User: The target is a MaoC-like domain-containing protein from unclassified Candidatus Rokubacteria.

Target sequence: MPGPVEGSGRPITITQERIGRYAEITEDWNPLHVDEAFARTTAFGGVIAHGMLSLNLAWELLREIHGDDGIADIELTVRFKKPVRPGDTVRARVRREADAAGGWEVWIENQAGDAVIAGHARPAP

Starting nanobody: DVQLVESGGGLVQPGGSLRLSCAASGRSVSTNAMGWFRQAPGKEREFVVAIRGRIIVIDAVSLEGRFTISRDNAKNTVYLQINSLRPEDTAVYYCASPPSRYWASKSKWEYYGYWGQGTLVTVSS

Predicted structure:
């Protein structure tokens, strides 16, 4: 497969405003994402962003690399490792897997370089 | 209207494998999120893995590589392949789906509205 060995998406700052817009679009009003008083009572200790808000950045990057047709068969397997909080900046990263034809290591990293989401993208079986 | 029916549980020796099935009716596995949870005796229901479209989420590193979710859209069925079984995998395994088309795969059984009856997997002795 031609194309780059690694790729990076543009950094996006996850503001409470973006979280609120995402909640509105998806109708996912879980108070963990939108209610600071409630979120403070949870193990997270504050509001966190919807996991899919960050994960969609990986699809955007893969689409840029593969085009719409090229990602039709790709399956994304991920683990959510750390919460993303209002004010965090995140970006998608990919790297071709050494021994898997057509596969990518995929992660979303925050401003500190921590992987908040990690996994792989591979052709569906 | 919605019915999820698990099968494939049983007694197995450590190191063995099982393939669990979840036959769905009234809800398409190709367009809805489908997940597997498990509940060991005396413990809370625990998220195992979920799939929606081309995204798979699996939270626990210890399960990665041993637990593989798949689906057969023609049979409207979701599978969980469990390999290298260990005594700590003993649990009732539940198939589940959220009532909305939105992804609610991370962590919380409360986001799932449709549940199967469960199938018991017992490992060892």
């Amino acid at each position: 497969m031609p194309g780059p060995v690694e790729g990076s998406g543009r950094p996006i700052t996850i503001t409470q405003e973006r979280i609120g817009r995402y909640a509105e679009i998806t109708e996912d009003w879980n108070p963990l994402h939108v209610d600071e008083a409630f979120a403070r009572t949870t193990a997270f200790g504050g509001v966190i962003a919807h996991g899919m808000l960050s994960l969609n950045l990986a699809w955007e990057l893969l689409r840029e690399i593969h085009g719409d047709d090229g990602i039709a068969d790709i399956e994304l397997t991920v683990r959510f490792k750390k919460p993303v909080r209002p004010g965090d900046t995140v970006r998608a990263r990919v790297r071709r897997e050494a021994d898997a034809a057509g596969g990518w290591e995929v992660w979303i990293e925050n401003q500190a370089g921590d992987a908040v989401i990690a996994g792989h993208a591979r052709p569906a079986p | 209207d919605v019915q999820l029916v698990e099968s494939g549980g049983g007694l197995v020796q450590p190191g063995g494998s099982l393939r669990l099935s979840c036959a769905a009716s009234g809800r398409s596995v190709s367009t809805n999120a489908m997940g597997w949870f498990r509940q060991a005796p005396g413990k809370e229901r625990e998220f195992v893995v979920a799939i929606r479209g081309r995204i798979i989420v699996i939270d626990a590193v210890s399960l990665e590589g041993r637990f593989t979710i798949s689906r057969d859209n023609a049979k409207n069925t979701v599978y969980l392949q469990i390999n290298s079984l260990r005594p700590e995998d003993t649990a009732v395994y539940y198939c589940a789906s959220p009532p909305s088309r939105y992804w609610a795969s991370k962590s919380k059984w409360e986001y799932y509205g449709y549940w199967g009856q469960g199938t018991l997997v017992t490992v060892s002795s």

Expert: All structures and outcomes here are computer predictions, not assay measurements.

User: What does I55Y+I56L+I58L+Y111W do to the nanobody?

Expert: Predicted affinity falls sharply. Originally, binder I55 rests against target M52, L55 and W59, while I56 and I58 pair with the target's strand backbone at L76 and V78. The variant cannot be placed reliably, perhaps because leucine favors strands less than β-branched isoleucine does.

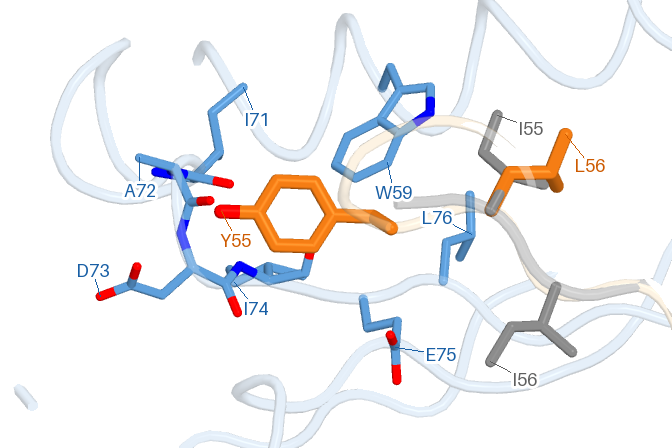
I55Y and I56L on the earlier pose near target W59 and L76, with old side chains gray, new ones orange and target residues blue. Here and below, any dashes link polar atoms that lie close in one sampled model; the text goes by what most predictions agree on, which may be fewer bonds.

User: And R54N+Y102S+S105D+Y111K?

Expert: This is predicted to boost binding and becomes the incumbent. Binder N54 retains contact with target W59 and L76, trading arginine's hydrogen bond to the I71 backbone for bonds to A72 and I74. A short amide may fit there better. As the pose shifts, binder D105 replaces Y111 in bonding to target N30, position 102 leaves target T26, and binder K108 forms a salt bridge with target D28. No single mutation can be credited.

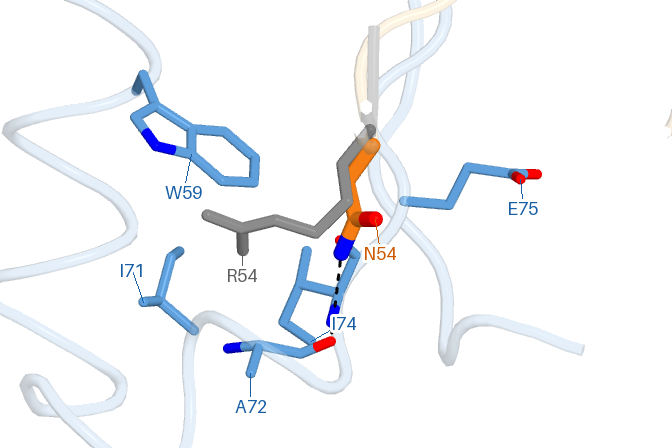
R54N beside target W59, I71, A72 and I74.

User: What about I56M+V57T+S102A+K108L?

Expert: It is expected to reduce affinity greatly, and no dependable pose emerges. Leucine cannot keep the salt bridge to target D28, and polar threonine may suit target F80 less than valine does.

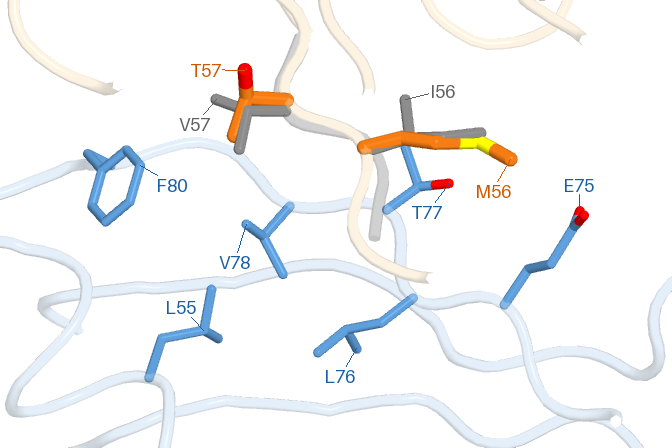
I56M and V57T near target E75, T77 and F80.

User: How does N54D+V57L+S102Y+K108E fare?

Expert: It is far less likely to bind, by the model. The nanobody relocates, its D54 meeting target R10 and its L57 meeting P4 and I65. Plausibly, the added negative charges disfavor the original site, which includes acidic D28, D73 and E75.

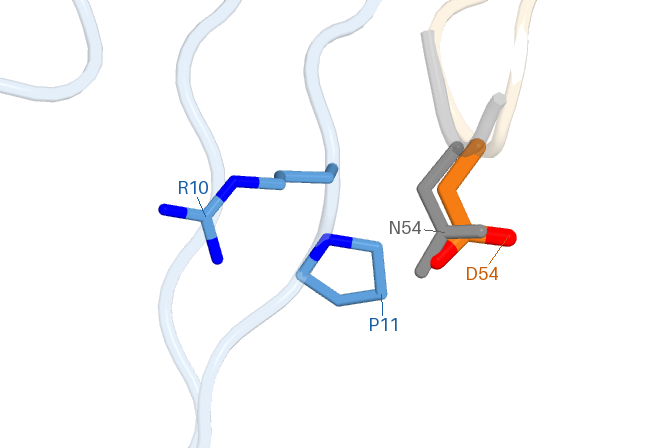
N54D near target R10 and P11, with the old binder laid onto the new pose.

User: And N54L+I58L+R101K?

Expert: Predicted affinity drops steeply, with no trustworthy placement. Leucine lacks the amide through which N54 can bond to the target backbone, though altering binder I58 and R101, which touch target T77 and T26, may also matter.

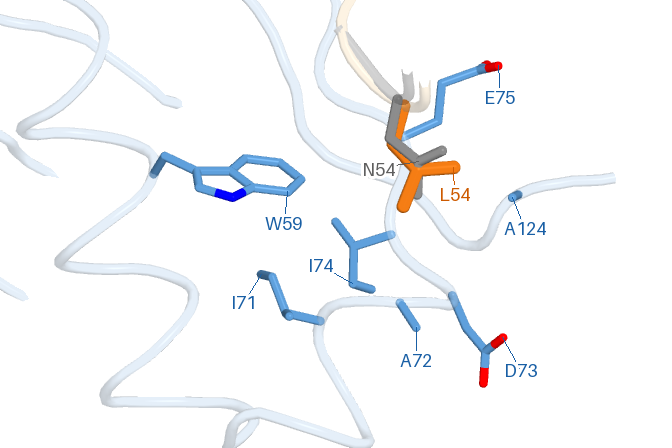
N54L beside target W59, A72 and I74.

User: What happens with N54W+S102R+A104V?

Expert: This is predicted to be very damaging. The pose is uncertain, but all three side chains grow, so crowding is possible where binder N54 meets target W59 and binder A104 meets target M52.

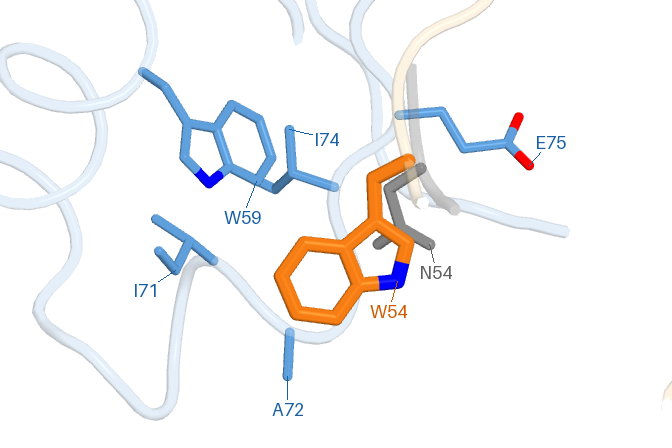
N54W near target W59, I71 and A72.

User: How about W103I+A104Q+K108H?

Expert: It is predicted to be tolerated, with about equal affinity, so the incumbent stays. Binder positions 103 and 104 release target M52, but Q104 bonds to the target's G51 backbone and touches F80. Binder H108 contacts target N30 in place of the D28 salt bridge. Gains and losses seem to cancel.

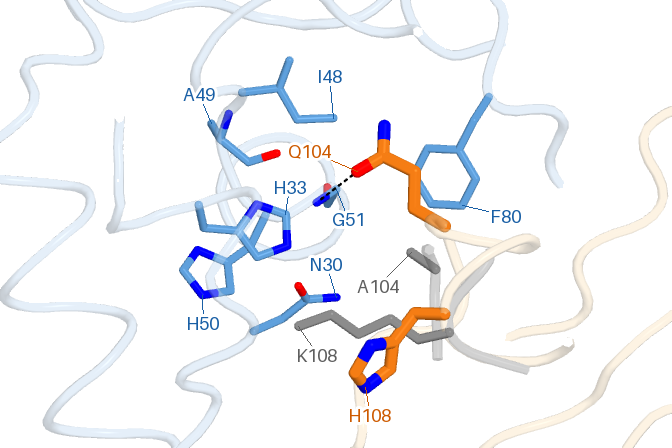
A104Q and K108H near target N30, G51 and F80, with the old binder on the new pose.

User: And I58N+R101T+D105N?

Expert: Expect a large fall in predicted affinity. The model finds no convincing arrangement, even though binder D105's charge beside target D28 is gone. Losing isoleucine's packing against target T77, or arginine's against T26, could outweigh that relief.

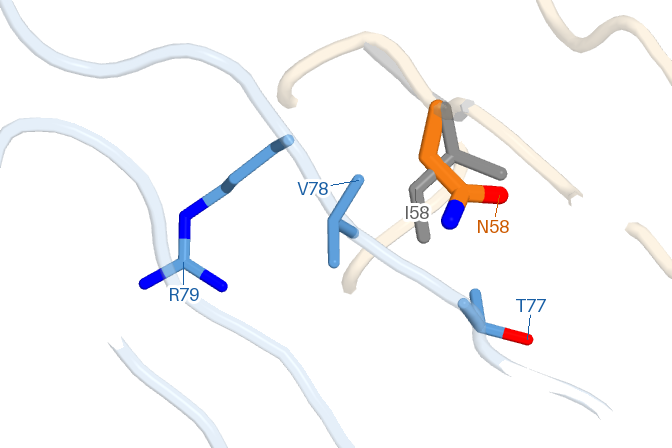
I58N on the earlier pose, beside target T77, V78 and R79.

User: What does I56M+W103F+A104L+D105K do?

Expert: It is predicted to diminish binding severely, leaving the pose unresolved. Binder I56 lies across target E75 and T77, and flexible methionine may brace that strand pairing poorly. The CDR3 mutations could also disturb contacts with target M52 and N30.

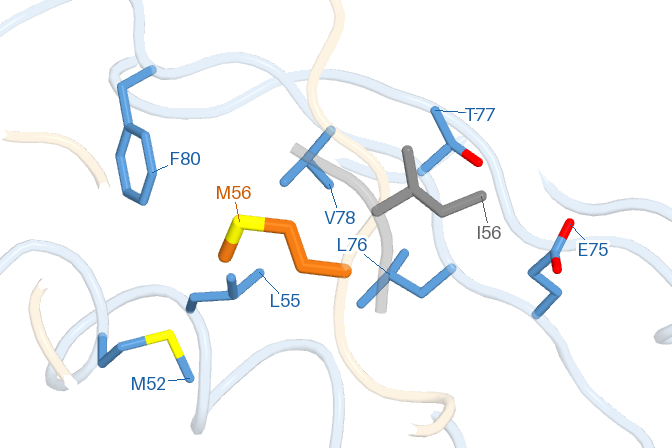
I56M on the earlier pose, near target E75, L76 and T77.

User: What about N54S+I55L+I56N?

Expert: Modelled affinity falls a long way, and no clear pose remains. These mutations all lie in CDR2, pointing to that segment's importance. Serine may be too short to bond with target A72 and I74, while asparagine removes nonpolar surface beside target T77.

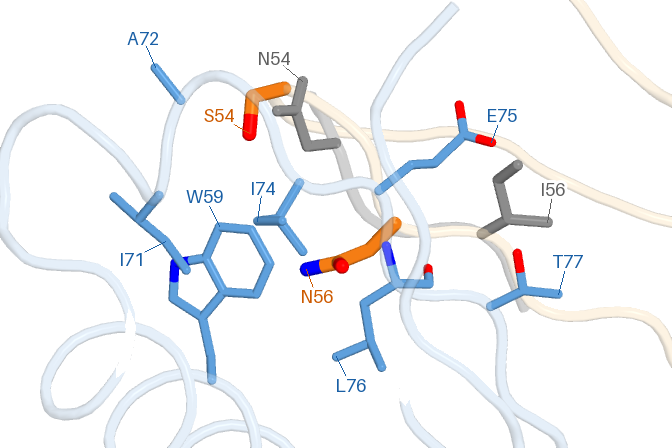
N54S and I56N on the earlier pose, near target A72, I74 and T77.

User: And I56L+I58R+D105E?

Expert: By the model, this variant is much less likely to bind. Its contacts cannot be read reliably, but it replaces both isoleucines that pair with target V78, which may loosen the binder's strand.

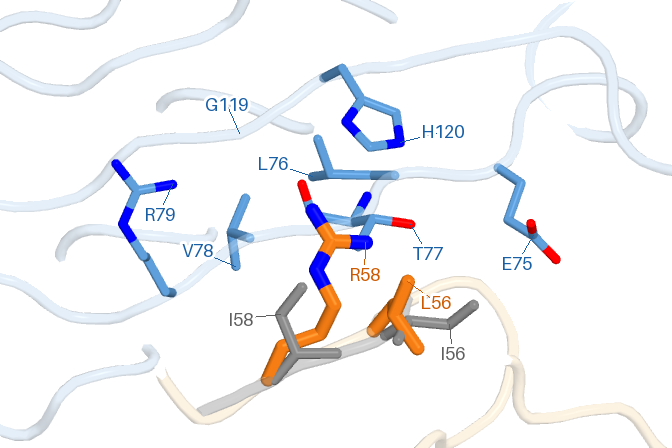
I58R and I56L on the earlier pose, along target E75 to R79.

User: How does I56P+I58N+A104T do?

Expert: It is predicted to be highly damaging, without a credible docking position. Proline has no backbone NH, so binder position 56 cannot keep its full hydrogen bonding with target L76 and V78, a likely contributor.

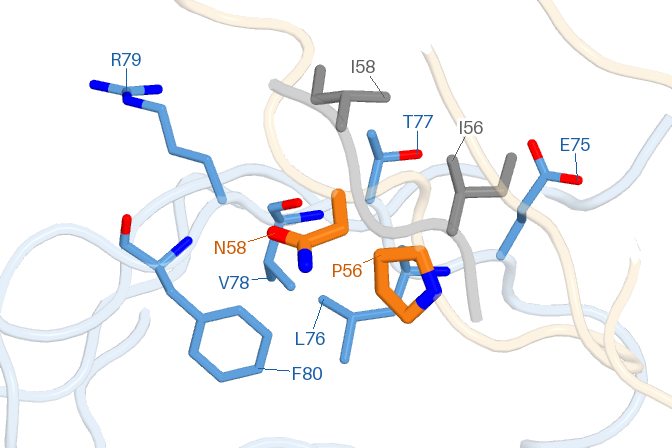
I56P and I58N on the earlier pose, beside target L76, T77 and V78.

User: What of N54D+I56L+A104G?

Expert: This is expected to reduce affinity substantially. CDR2 abandons the target strand, with D54 only grazing target R10 and L56 brushing G7 and S8. Both variants carrying N54D thus relocate, although neither isolates it.

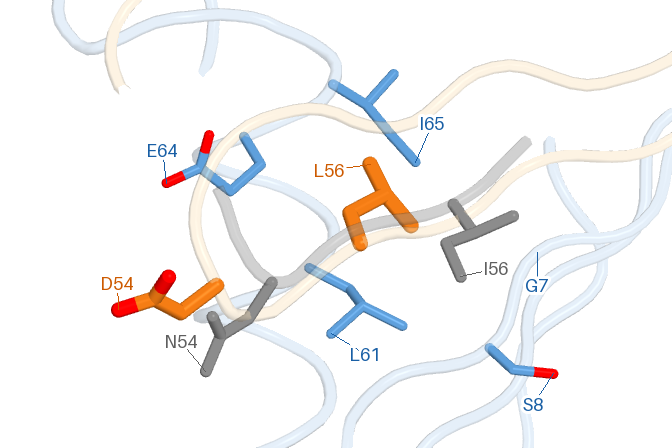
N54D and I56L near target G7 and S8, with the old binder on the new pose.

User: And I58E+W103F+K108Y?

Expert: Predicted affinity rises, making this the incumbent. Binder E58 preserves the contacts with target T77 and V78, so isoleucine is not essential there, and F103 stays against target M52. Binder Y108 leans on target N30, giving up the D28 salt bridge. Elsewhere, binder I55 regains target M52 and L55, and binder D59 forms a salt bridge with target R79. The benefit may come from these adjustments together.

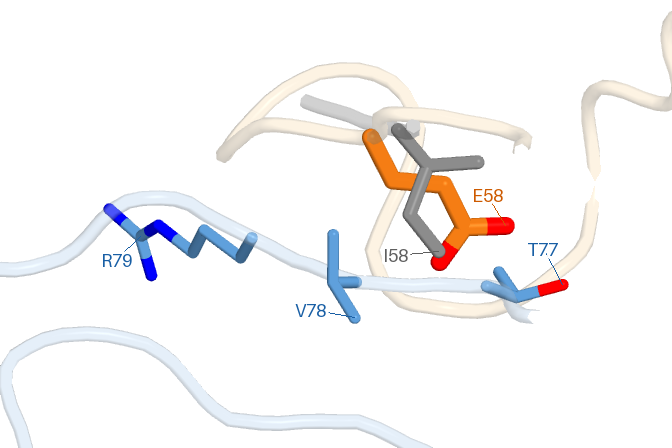
I58E beside target T77, V78 and R79.

User: What does E58I+F103W+W109E do?

Expert: It is expected to enhance affinity and is carried forward. The two reversions keep their contacts with target T77, V78 and M52. Binder position 109 has no stable target contact before or after, so its role is unexplained. The pose shifts: binder S100 bonds to the target's T26 backbone and S102 to target D28, while the salt bridge to R79 disappears.

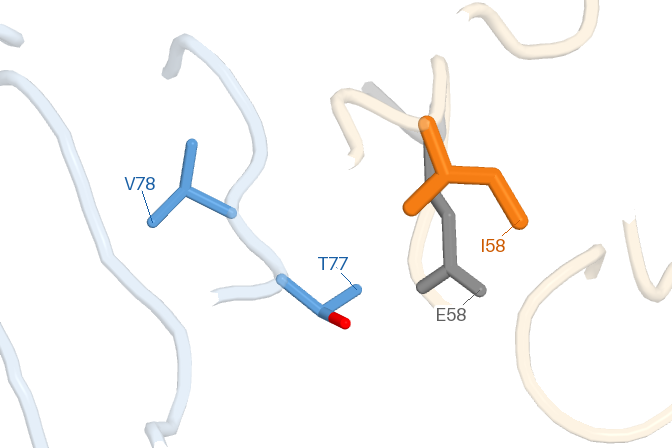
E58I beside target T77 and V78.

User: And N54Y+I58Q+E110R?

Expert: This is predicted to diminish binding heavily, and its placement is unclear. Tyrosine may be too bulky for N54's niche beside target W59, and arginine reverses the charge of binder E110, which bonds to target N30.

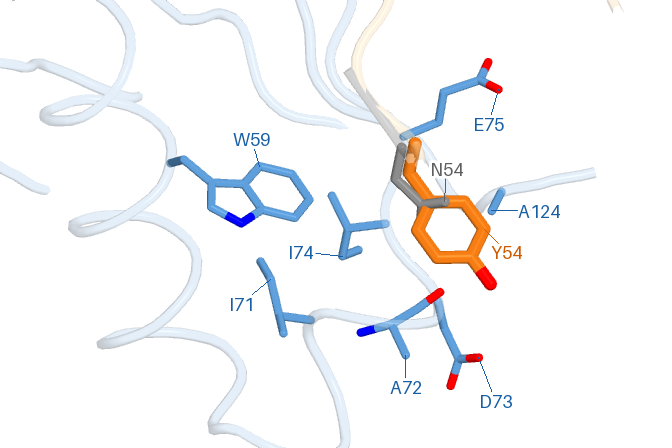
N54Y on the earlier pose, near target W59, A72 and I74.

User: Which design is best overall?

Expert: The incumbent, R54N+Y102S+S105D+K108Y+W109E+Y111K relative to the start, has far higher predicted affinity than the original and a confidently modelled interface.

Its sequence: DVQLVESGGGLVQPGGSLRLSCAASGRSVSTNAMGWFRQAPGKEREFVVAIRGNIIVIDAVSLEGRFTISRDNAKNTVYLQINSLRPEDTAVYYCASPPSRSWADKSYEEKYGYWGQGTLVTVSS

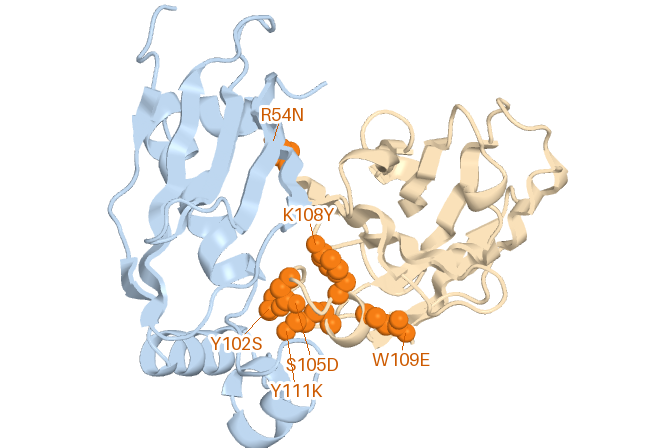
The final complex, with the target pale blue, the binder pale orange and side chains differing from the start as orange spheres.

User: What does this target want from a binder?

Expert: The predictions favor a CDR2 strand paired with target L76 and V78. That means a compact amide at binder 54, bonding to the target backbone at A72 and I74, followed by β-branched hydrophobic residues: I55 against target W59, I56 against E75 and T77, and V57 against F80. Position 58 accommodates isoleucine or glutamate.

CDR3 appears more adaptable. The favored design sets aromatic W103 and Y108 against target M52 and F80, while polar S100, S102, D105, E110 and K111 engage the target patch of T26, D28, N30 and H33.

The predictions argue against replacing binder I56, or exchanging N54 for serine or an acidic, hydrophobic or aromatic residue. Every such variant loses much of its predicted affinity, though always with other mutations present.